# Antibody substitutions against a FecR domain-containing protein

The target is a FecR protein domain-containing protein from Pseudomonadaceae.

Target sequence: MPEVIGLVRSVDGASRFINRGQVAPVRLGQALVVGAVLETDQGRLGLALNDGTRLVLGPDSRLRLAAFEFAPARRALGFRARLERGSLYLKGGELTRLAEAALRIDTADGQVTLDGAAGVLVRAGR

Starting antibody Fv, with VH and VL each numbered sequentially: VH: EVTLKESGPALVKPTQTLTLTCTFSGFSLSTSYDDFGWIRQPPGKALEWLANIDYRDRKDYNPSLKNRLTISKDTSKNQVVLTMTNMDPVDTATYYCARNFQRWFDVWGQGTMVTVSS VL: DIQMTQSPSSLSASVGDRVTITCLASEDIGGDLAWYQQKPGKAPKLLIYATAFLQSGVPSRFSGSGSGTDYTLTISSLQPEDFATYYCQQSFSNSLTFGGGTKVEIK

Modelled complex:
């Protein structure tokens, strides 16, 4: 079974969870795994990763979860995602507190990194 | 549809303890990943946050009031409860409960007016 | 505590006007900002969260922007139903604070 890296904490409006070729509506409490894609219509998704990183996927958005490691004892610390469309708000958790540049969001226009507890709003193609 | 309703006394005497209950319809606290908070508003004045309880029962309080406040969940009754001790006339306000996701309050109750007077 | 300063405290405008309300935080809040509308005798209603995300059911004439300490709510074409008091709120710290409010009156 794929390792769970977080969960969906808030659902507003229609959205889809896409993993290993399967498409399903997102449910509250949906387990997140590396390789999954989240896609929203007019609403939003609120996500929490295992390290306490908070994500909000805005309307008309598509997010691919590319990598996640949270093992402080081994110094394996990182989160990487691609915002393929729309908007993403995120606020760092323990990953960004414990390691520099541990969180990276890729878009078509470049990449955004986050240090510390600061939040950031990322937009794809705008 | 999710709805919230505050209940409690409309009149409280100074020094008494206020207990407010927020009752939920349209979802179950036992399976919710949402957070809940209390906010008050004195007549004609701005909103003031009081307390928050998250889905894992972690609690945060307004630091200026922390020794007077207790927030809790009763999942069997589908309720969130706020207790505020040593009430004073300056605490006269409308009290709201509200659901939040990540500390942004997207569903509010109608509010209940509490007057503190001898 | 993070202080939130709204300006103006009140304004009057005509239907169709562009209205701008400003919220200044006493320190960088990283975009952890929401805007609420409150009509007399009613509970607040969430308009904007995460600086710029429009809550479902809110008209597109409402928009939010800003970063760091400076945030703005804009109503692109004021309507009669927009008569209300508007509050900003930071959630960056564990001690949530609201701005003092901006009362919008229709001329």
């Amino acid at each position: 079974m794929p390792e769970v890296i977080g969960l969906v904490r808030s659902v507003d409006g229609a959205s889809r969870f896409i993993n290993r070729g399967q498409v399903a509506p997102v449910r509250l409490g949906q387990a997140l795994v590396v390789g999954a894609v989240l896609e929203t219509d007019q609403g939003r998704l609120g996500l929490a990763l295992n390290d306490g990183t908070r994500l909000v996927l805005g309307p008309d958005s598509r997010l691919r979860l590319a990598a996640f490691e949270f093992a402080p004892a081994r110094r394996a610390l990182g989160f990487r995602a691609r915002l393929e469309r729309g908007s993403l708000y995120l606020k760092g958790g323990e990953l960004t507190r414990l390691a520099e540049a541990a969180l990276r969001i890729d878009t078509a226009d470049g990449q955004v990194t986050l240090d510390g507890a600061a939040g950031v709003l990322v937009r794809a193609g705008r | 549809e999710v709805t919230l309703k505050e209940s409690g006394p409309a009149l409280v005497k100074p020094t008494q303890t206020l207990t407010l209950t927020c009752t939920f319809s349209g979802f179950s606290l036992s399976t919710s990943y949402d957070d809940f908070g209390w906010i008050r508003q004195p007549p004609g004045k701005a909103l003031e946050w009081l307390a928050n309880i998250d889905y894992r029962d972690r609690k945060d309080y307004n630091p200026s009031l922390k020794n007077r406040l207790t927030i809790s969940k009763d999942t069997s009754k589908n309720q969130v409860v706020l207790t505020m001790t040593n009430m004073d006339p300056v605490d006269t306000a409308t009290y709201y409960c509200a659901r939040n996701f990540q500390r942004w309050f997207d569903v509010w109750g109608q509010g209940t007016m509490v007057t503190v007077s001898s | 505590d993070i202080q939130m300063t709204q300006s103006p405290s009140s304004l009057s405008a005509s239907v169709g006007d562009r209205v701008t309300i400003t919220c200044l935080a006493s320190e960088d809040i990283g975009g952890d900002l929401a805007w609420y509308q409150q009509k007399p005798g009613k509970a607040p209603k969430l308009l904007i969260y995460a600086t710029a995300f429009l809550q479902s059911g809110v008209p597109s004439r409402f928009s939010g922007s800003g970063s760091g300490t400076d945030y703005t709510l804009t109503i692109s074409s004021l309507q009669p139903e927009d008569f209300a008091t508007y509050y900003c709120q930071q959630s960056f710290s564990n001690s949530l604070t609201f701005g003092g409010g901006t009362k919008v009156e229709i001329k």

All structures and binding effects here are computed predictions that await testing at the bench.

## VH T31V and VL F53Y

Q: What follows from removing a hydroxyl in CDR-H1 and adding one in CDR-L2?

A: Predicted binding is greatly reduced, so the starting design remains the baseline. VH T31 only grazes target L28, whereas VL F53 lies against target V56, G58, S87, L88, Y89 and L121. A hydroxyl may be hard to accommodate there, but the mutant cannot be reliably placed on the target.

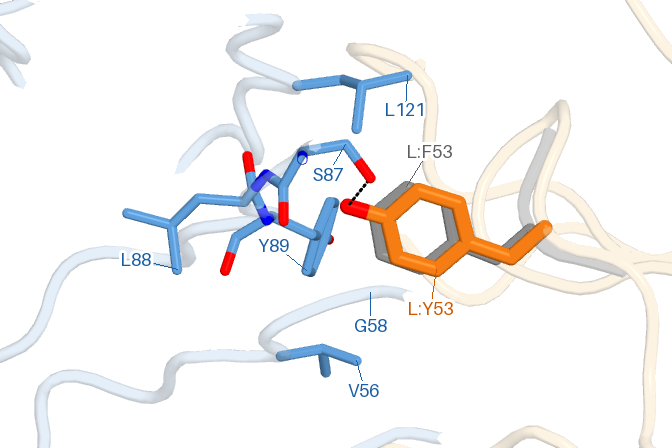
VL F53Y near target V56, Y89 and L121, with the old side chain gray, the new one orange and target residues blue. Dashes in these pictures mark polar contacts in a single prediction; the text follows the consensus of the predictions, so the two can differ.

## VH Y55D, VH F101Y and VL S91D

Q: How do aspartates in CDR-H2 and CDR-L3 fare alongside a CDR-H3 tyrosine?

A: They bring a large predicted loss. In the baseline, VH Y55 rests on target R9, VH F101 on target S10 and R44, and VL S91 brushes target R54 and K91. Lost aromatic packing may matter, though no dependable complex emerges to show it.

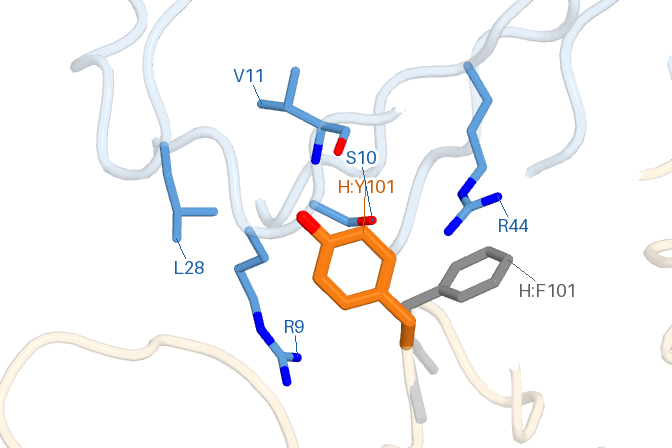
VH F101Y overlaid on the baseline pose, near target R9, S10 and R44.

## VL D32L and VL S56R

Q: What if CDR-L1 gives up an acid and CDR-L2 takes an arginine?

A: The mutant is predicted to bind far worse, and its placement is uncertain. VL D32 forms salt bridges with target R54 and K91 and a hydrogen bond with target Y89, which leucine's side chain cannot replace. The hydrogen bond from VL S56 to target D12 is also at stake.

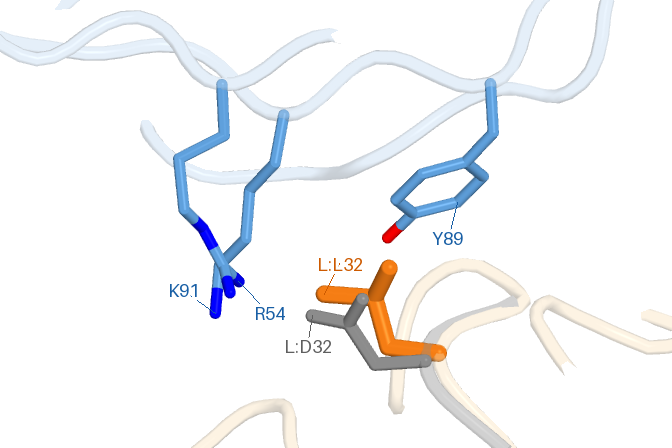
VL D32L overlaid on the baseline pose, near target R54, Y89 and K91.

## VL G31N, VL D32S and VL F53K

Q: How does the light chain respond to these polar substitutions?

A: Predicted binding falls sharply, and the antibody sits differently. VL N31 reaches target V56, but VL S32 lacks the aspartate's salt bridges and VL K53 leaves the patch that phenylalanine covered. Those losses plausibly outweigh the new contact.

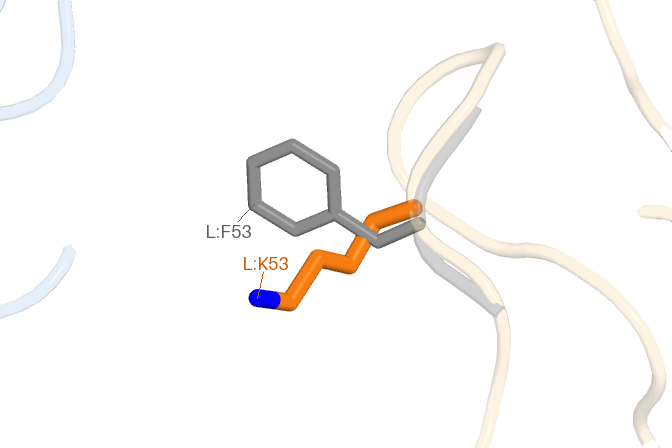
VL F53K, with the old binder overlaid on the new pose and no target residue close enough to draw.

## VH R103K and VL F53M

Q: What do lysine in CDR-H3 and methionine in CDR-L2 do?

A: Predicted binding is reduced. Neither residue at VH 103 engages the target steadily. VL M53 retains part of the ring's footprint but loses target V56 and L121, suggesting that a flexible chain covers this surface less well.

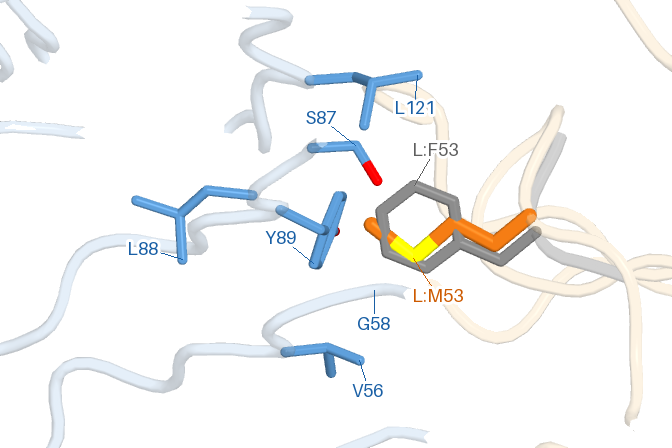
VL F53M near target V56, L88, Y89 and L121.

## VH F101D and VL F92H

Q: What happens when phenylalanines in both CDR3 loops become polar?

A: The result is a predicted loss, with a shifted pose. VH D101 gives up packing against target S10 and R44, while VL H92 trades target K91 for hydrogen bonds to target G119. The salt bridge from VH D106 to target R44 also breaks, so the cost may extend beyond the substituted positions.

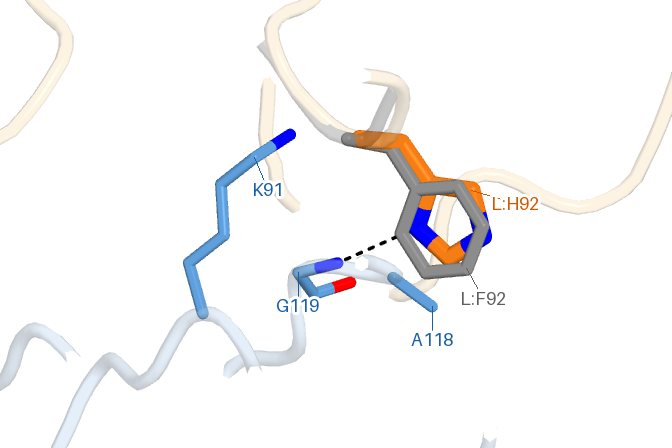
VL F92H near target K91, A118 and G119, with the old binder overlaid on the new pose.

## VH D34Q and VL Y49E

Q: What comes of removing a CDR-H1 acid and adding one to the VL framework?

A: Predicted binding is much reduced, with no trustworthy model of the complex. VH D34 only skims target R9, while VL Y49 lies against target R44. That arginine may favor a ring here over an opposite charge, although neither substitution is isolated.

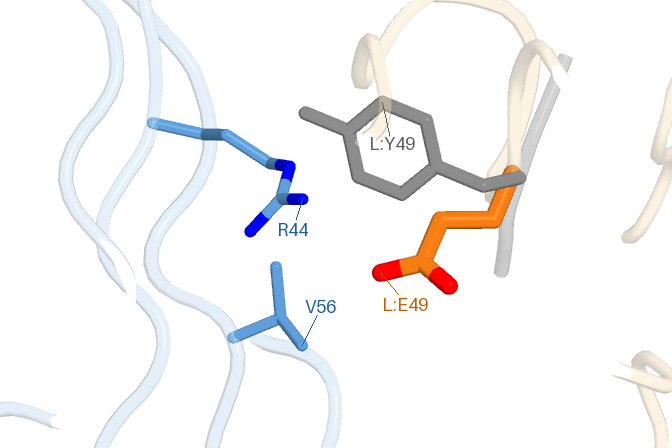
VL Y49E near target R44 and V56.

## VH N100E and VH R103P

Q: How does CDR-H3 respond to glutamate and proline?

A: This mutant is predicted to bind much worse. Neither original residue holds the target, and VH P103 merely brushes target Y89. However, VL F53 loses contact with target V56, L88 and Y89, perhaps because proline reshapes CDR-H3 and disturbs neighboring packing.

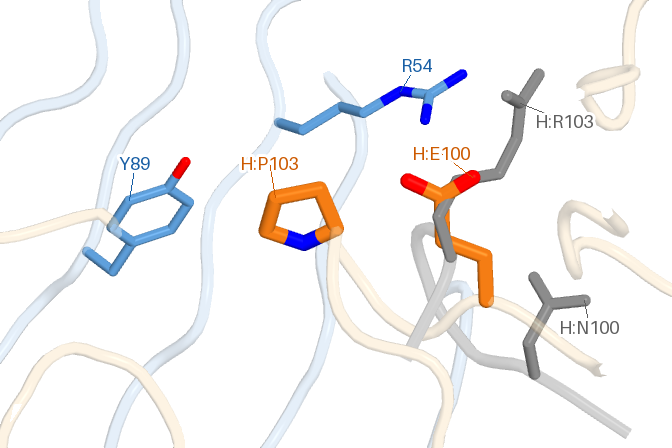
VH R103P and VH N100E with target R54 and Y89.

## VL G31N and VL S95A

Q: What does asparagine in CDR-L1 do when paired with alanine in CDR-L3?

A: Predicted binding is improved, and both substitutions enter the baseline. Where glycine only grazed target Y89, VL N31 hydrogen-bonds to the target G119 backbone and rests against target L121. VL 95 makes no lasting contact either way, so asparagine is the likelier contributor. Its earlier appearance probably suffered from the accompanying loss of VL D32 and VL F53.

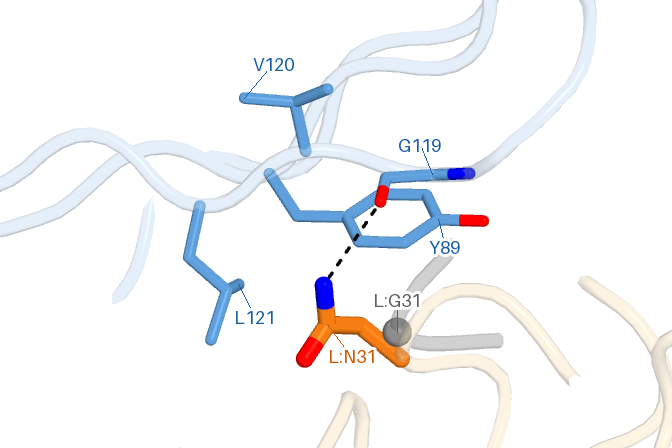
VL G31N near target Y89, G119 and L121.

## VH D60Y and VL N31Y

Q: What is the effect of tyrosines in CDR-H2 and CDR-L1?

A: Predicted binding is essentially unchanged, and neither is kept. VH 60 stays out of contact. VL Y31 exchanges the hydrogen bond to target G119 for broader packing across target Y89, V120 and L121, apparently an even trade.

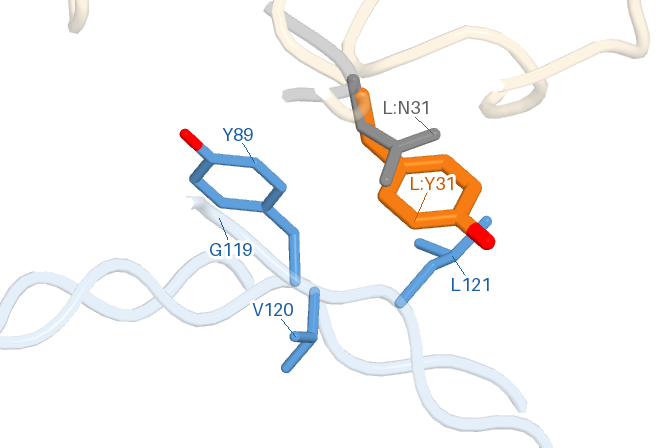
VL N31Y near target Y89, G119, V120 and L121.

## VH Y55S, VH F101Y and VH D106G

Q: What if two heavy-chain side chains shrink while another gains a hydroxyl?

A: A large predicted loss follows, and the binding orientation is unresolved. The substitutions remove the VH Y55 ring beside target R9 and the VH D106 charge paired with target R44. VH F101Y again appears in a losing combination, but its own effect is unknown.

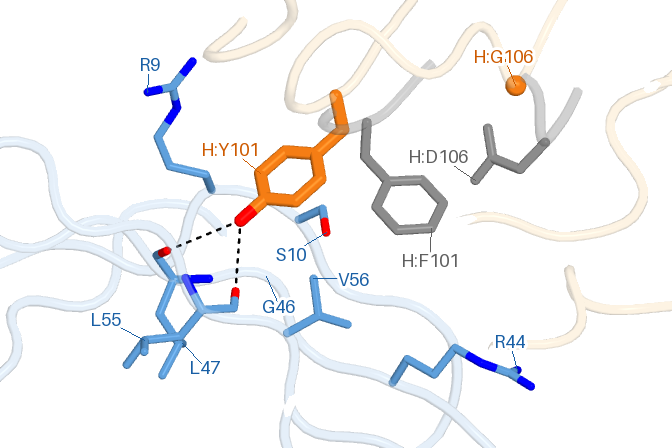
VH F101Y and VH D106G near target S10, R44 and V56.

## VH N100E and VL F92M

Q: How does the CDR-H3 glutamate fare with methionine in CDR-L3?

A: The pair gives a predicted gain and joins the baseline. VL F92 touched target A118; VL M92 also reaches target A117 and recovers a backbone hydrogen bond to target K91, possibly through a more adaptable fit. VH E100 makes no steady contact, and its tolerance here points toward proline as the earlier problem.

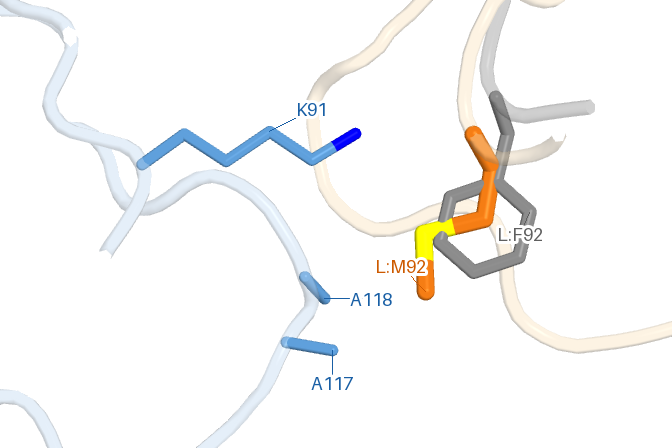
VL F92M near target K91, A117 and A118.

## VH D60Y, VH R103L and VL L96Y

Q: What does leucine in CDR-H3 do alongside tyrosines in CDR-H2 and CDR-L3?

A: The mutant is predicted to bind better and becomes the baseline. Unlike arginine, VH L103 settles against target R54, Y89 and K91. A neutral side chain may suit this basic patch by covering its hydrocarbon portions without charge repulsion. Neither tyrosine engages the target steadily, though indirect contributions remain possible.

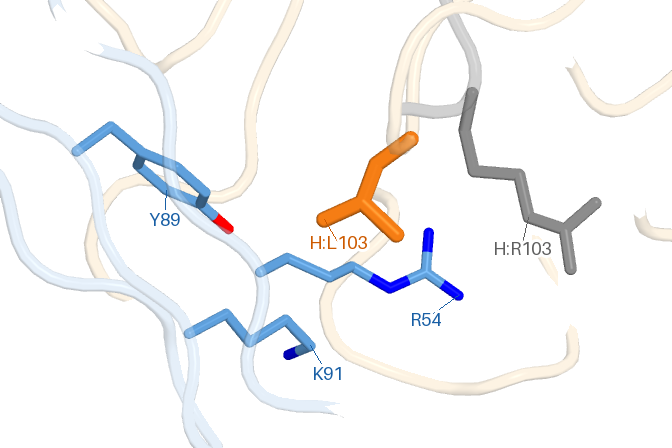
VH R103L near target R54, Y89 and K91.

## VH Q102K, VL S56R and VL S91V

Q: What follows from positive charges in CDR-H3 and CDR-L2, plus valine in CDR-L3?

A: Predicted binding drops steeply. VH K102 loses glutamine's hydrogen bonds to target R9, L47, R54 and L55, and neighboring VH F101 loses much of its packing. VL R56 gains a salt bridge to target D12, seemingly too little to compensate. VL 91 still only brushes target K91.

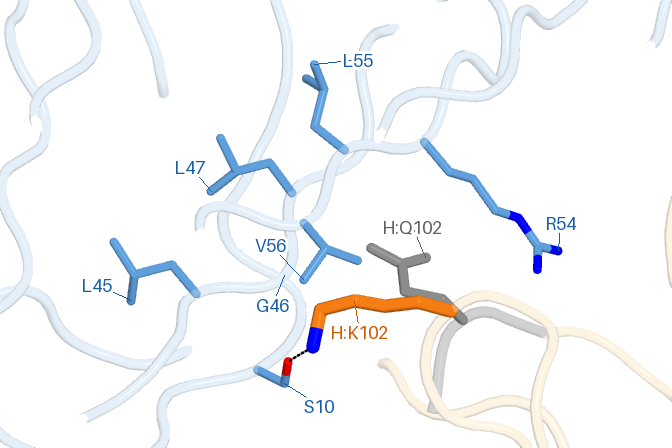
VH Q102K near target G46, L47, R54, L55 and V56.

## VH F101R, VL A50F and VL M92R

Q: How do arginines in both CDR3 loops fare with a larger CDR-L2 residue?

A: They produce a large predicted loss and no credible pose. Baseline VH F101 contacts target R44 and VL M92 contacts target K91, so arginines could be repelled. Phenylalanine may also crowd target Y89 where VL A50 fits.

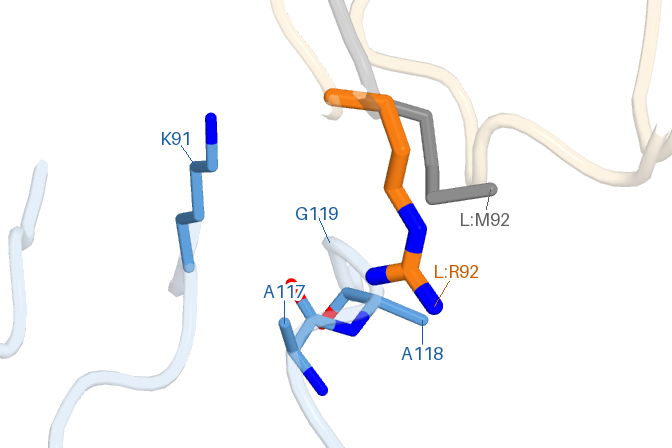
VL M92R near target K91, A117 and A118.

## VH Y33E and VH W104M

Q: What happens when aromatics in CDR-H1 and CDR-H3 are replaced?

A: Binding is predicted to be far worse. VH Y33 spans target L7, R9, L28 and G29, while VH W104 leans on target Y89. Narrower side chains probably cannot reproduce that coverage, though the mutant's position is too uncertain to confirm this.

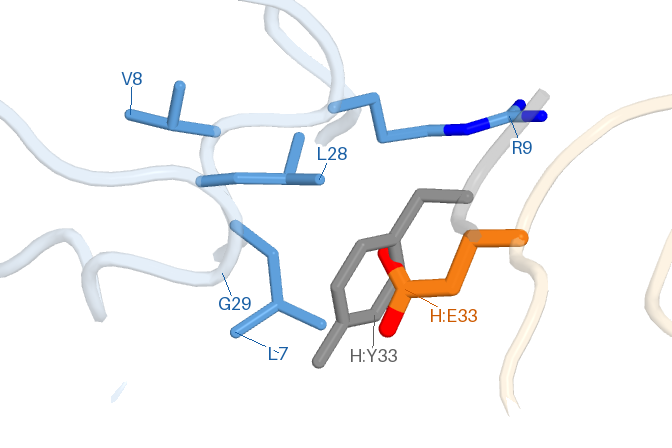
VH Y33E near target L7, R9, L28 and G29.

## VH D34G and VL Q55E

Q: What do glycine in CDR-H1 and glutamate in CDR-L2 change?

A: Predicted binding is greatly reduced, and the baseline stands. VL E55 turns a hydrogen bond with target R44 into a salt bridge, but VH Y33 loses packing against target R9 and L28. VH 34 itself hardly meets the target, so glycine may act by loosening the loop.

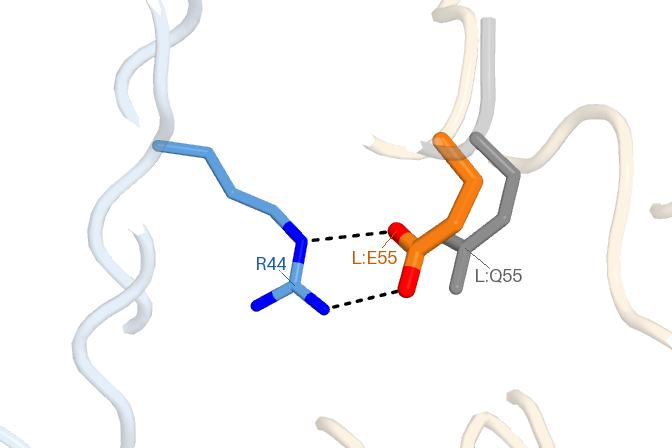
VL Q55E beside target R44.

## The final design and what the target wants

The best design carries VH D60Y, N100E and R103L with VL G31N, F92M, S95A and L96Y. It is predicted to bind far better than the start, with a confidently modelled interface.

Final sequence: VH: EVTLKESGPALVKPTQTLTLTCTFSGFSLSTSYDDFGWIRQPPGKALEWLANIDYRDRKYYNPSLKNRLTISKDTSKNQVVLTMTNMDPVDTATYYCAREFQLWFDVWGQGTMVTVSS VL: DIQMTQSPSSLSASVGDRVTITCLASEDIGNDLAWYQQKPGKAPKLLIYATAFLQSGVPSRFSGSGSGTDYTLTISSLQPEDFATYYCQQSMSNAYTFGGGTKVEIK

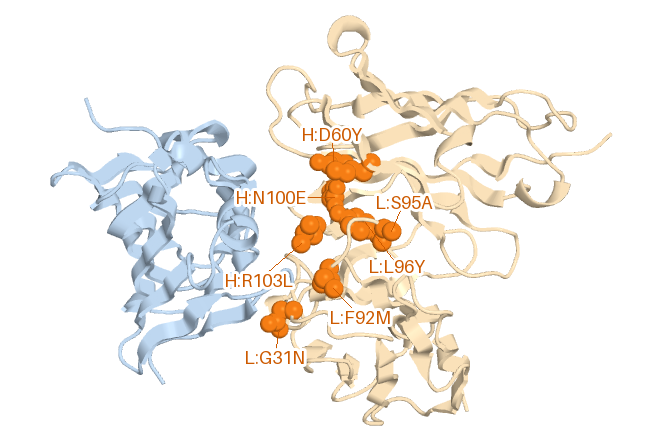
The final complex, with the target pale blue, the binder pale orange and side chains that differ from the start as orange spheres.

The predictions favor aromatic coverage of the target's strands: VH Y33 and Y55 around target R9, VH F101 and VL Y49 at target R44, and VH W104 and VL F53 at target Y89. They also favor keeping the acids VH D35, VH D106 and VL D32 opposite target R9, R44 and K91, respectively, and the VH Q102 amide bonded to the target backbone.

Predicted gains accompany leucine at VH 103, and asparagine at VL 31 and flexible methionine at VL 92 beside the target's A117–G119 loop. Because substitutions come in combinations, these individual preferences are inferences.

The predictions disfavor positive charges near the target's basic residues, proline at VH 103, glycine at VH 34, and acids replacing interface rings. Even on this basic surface, they favor preserving packing and hydrogen bonds over gaining a salt bridge.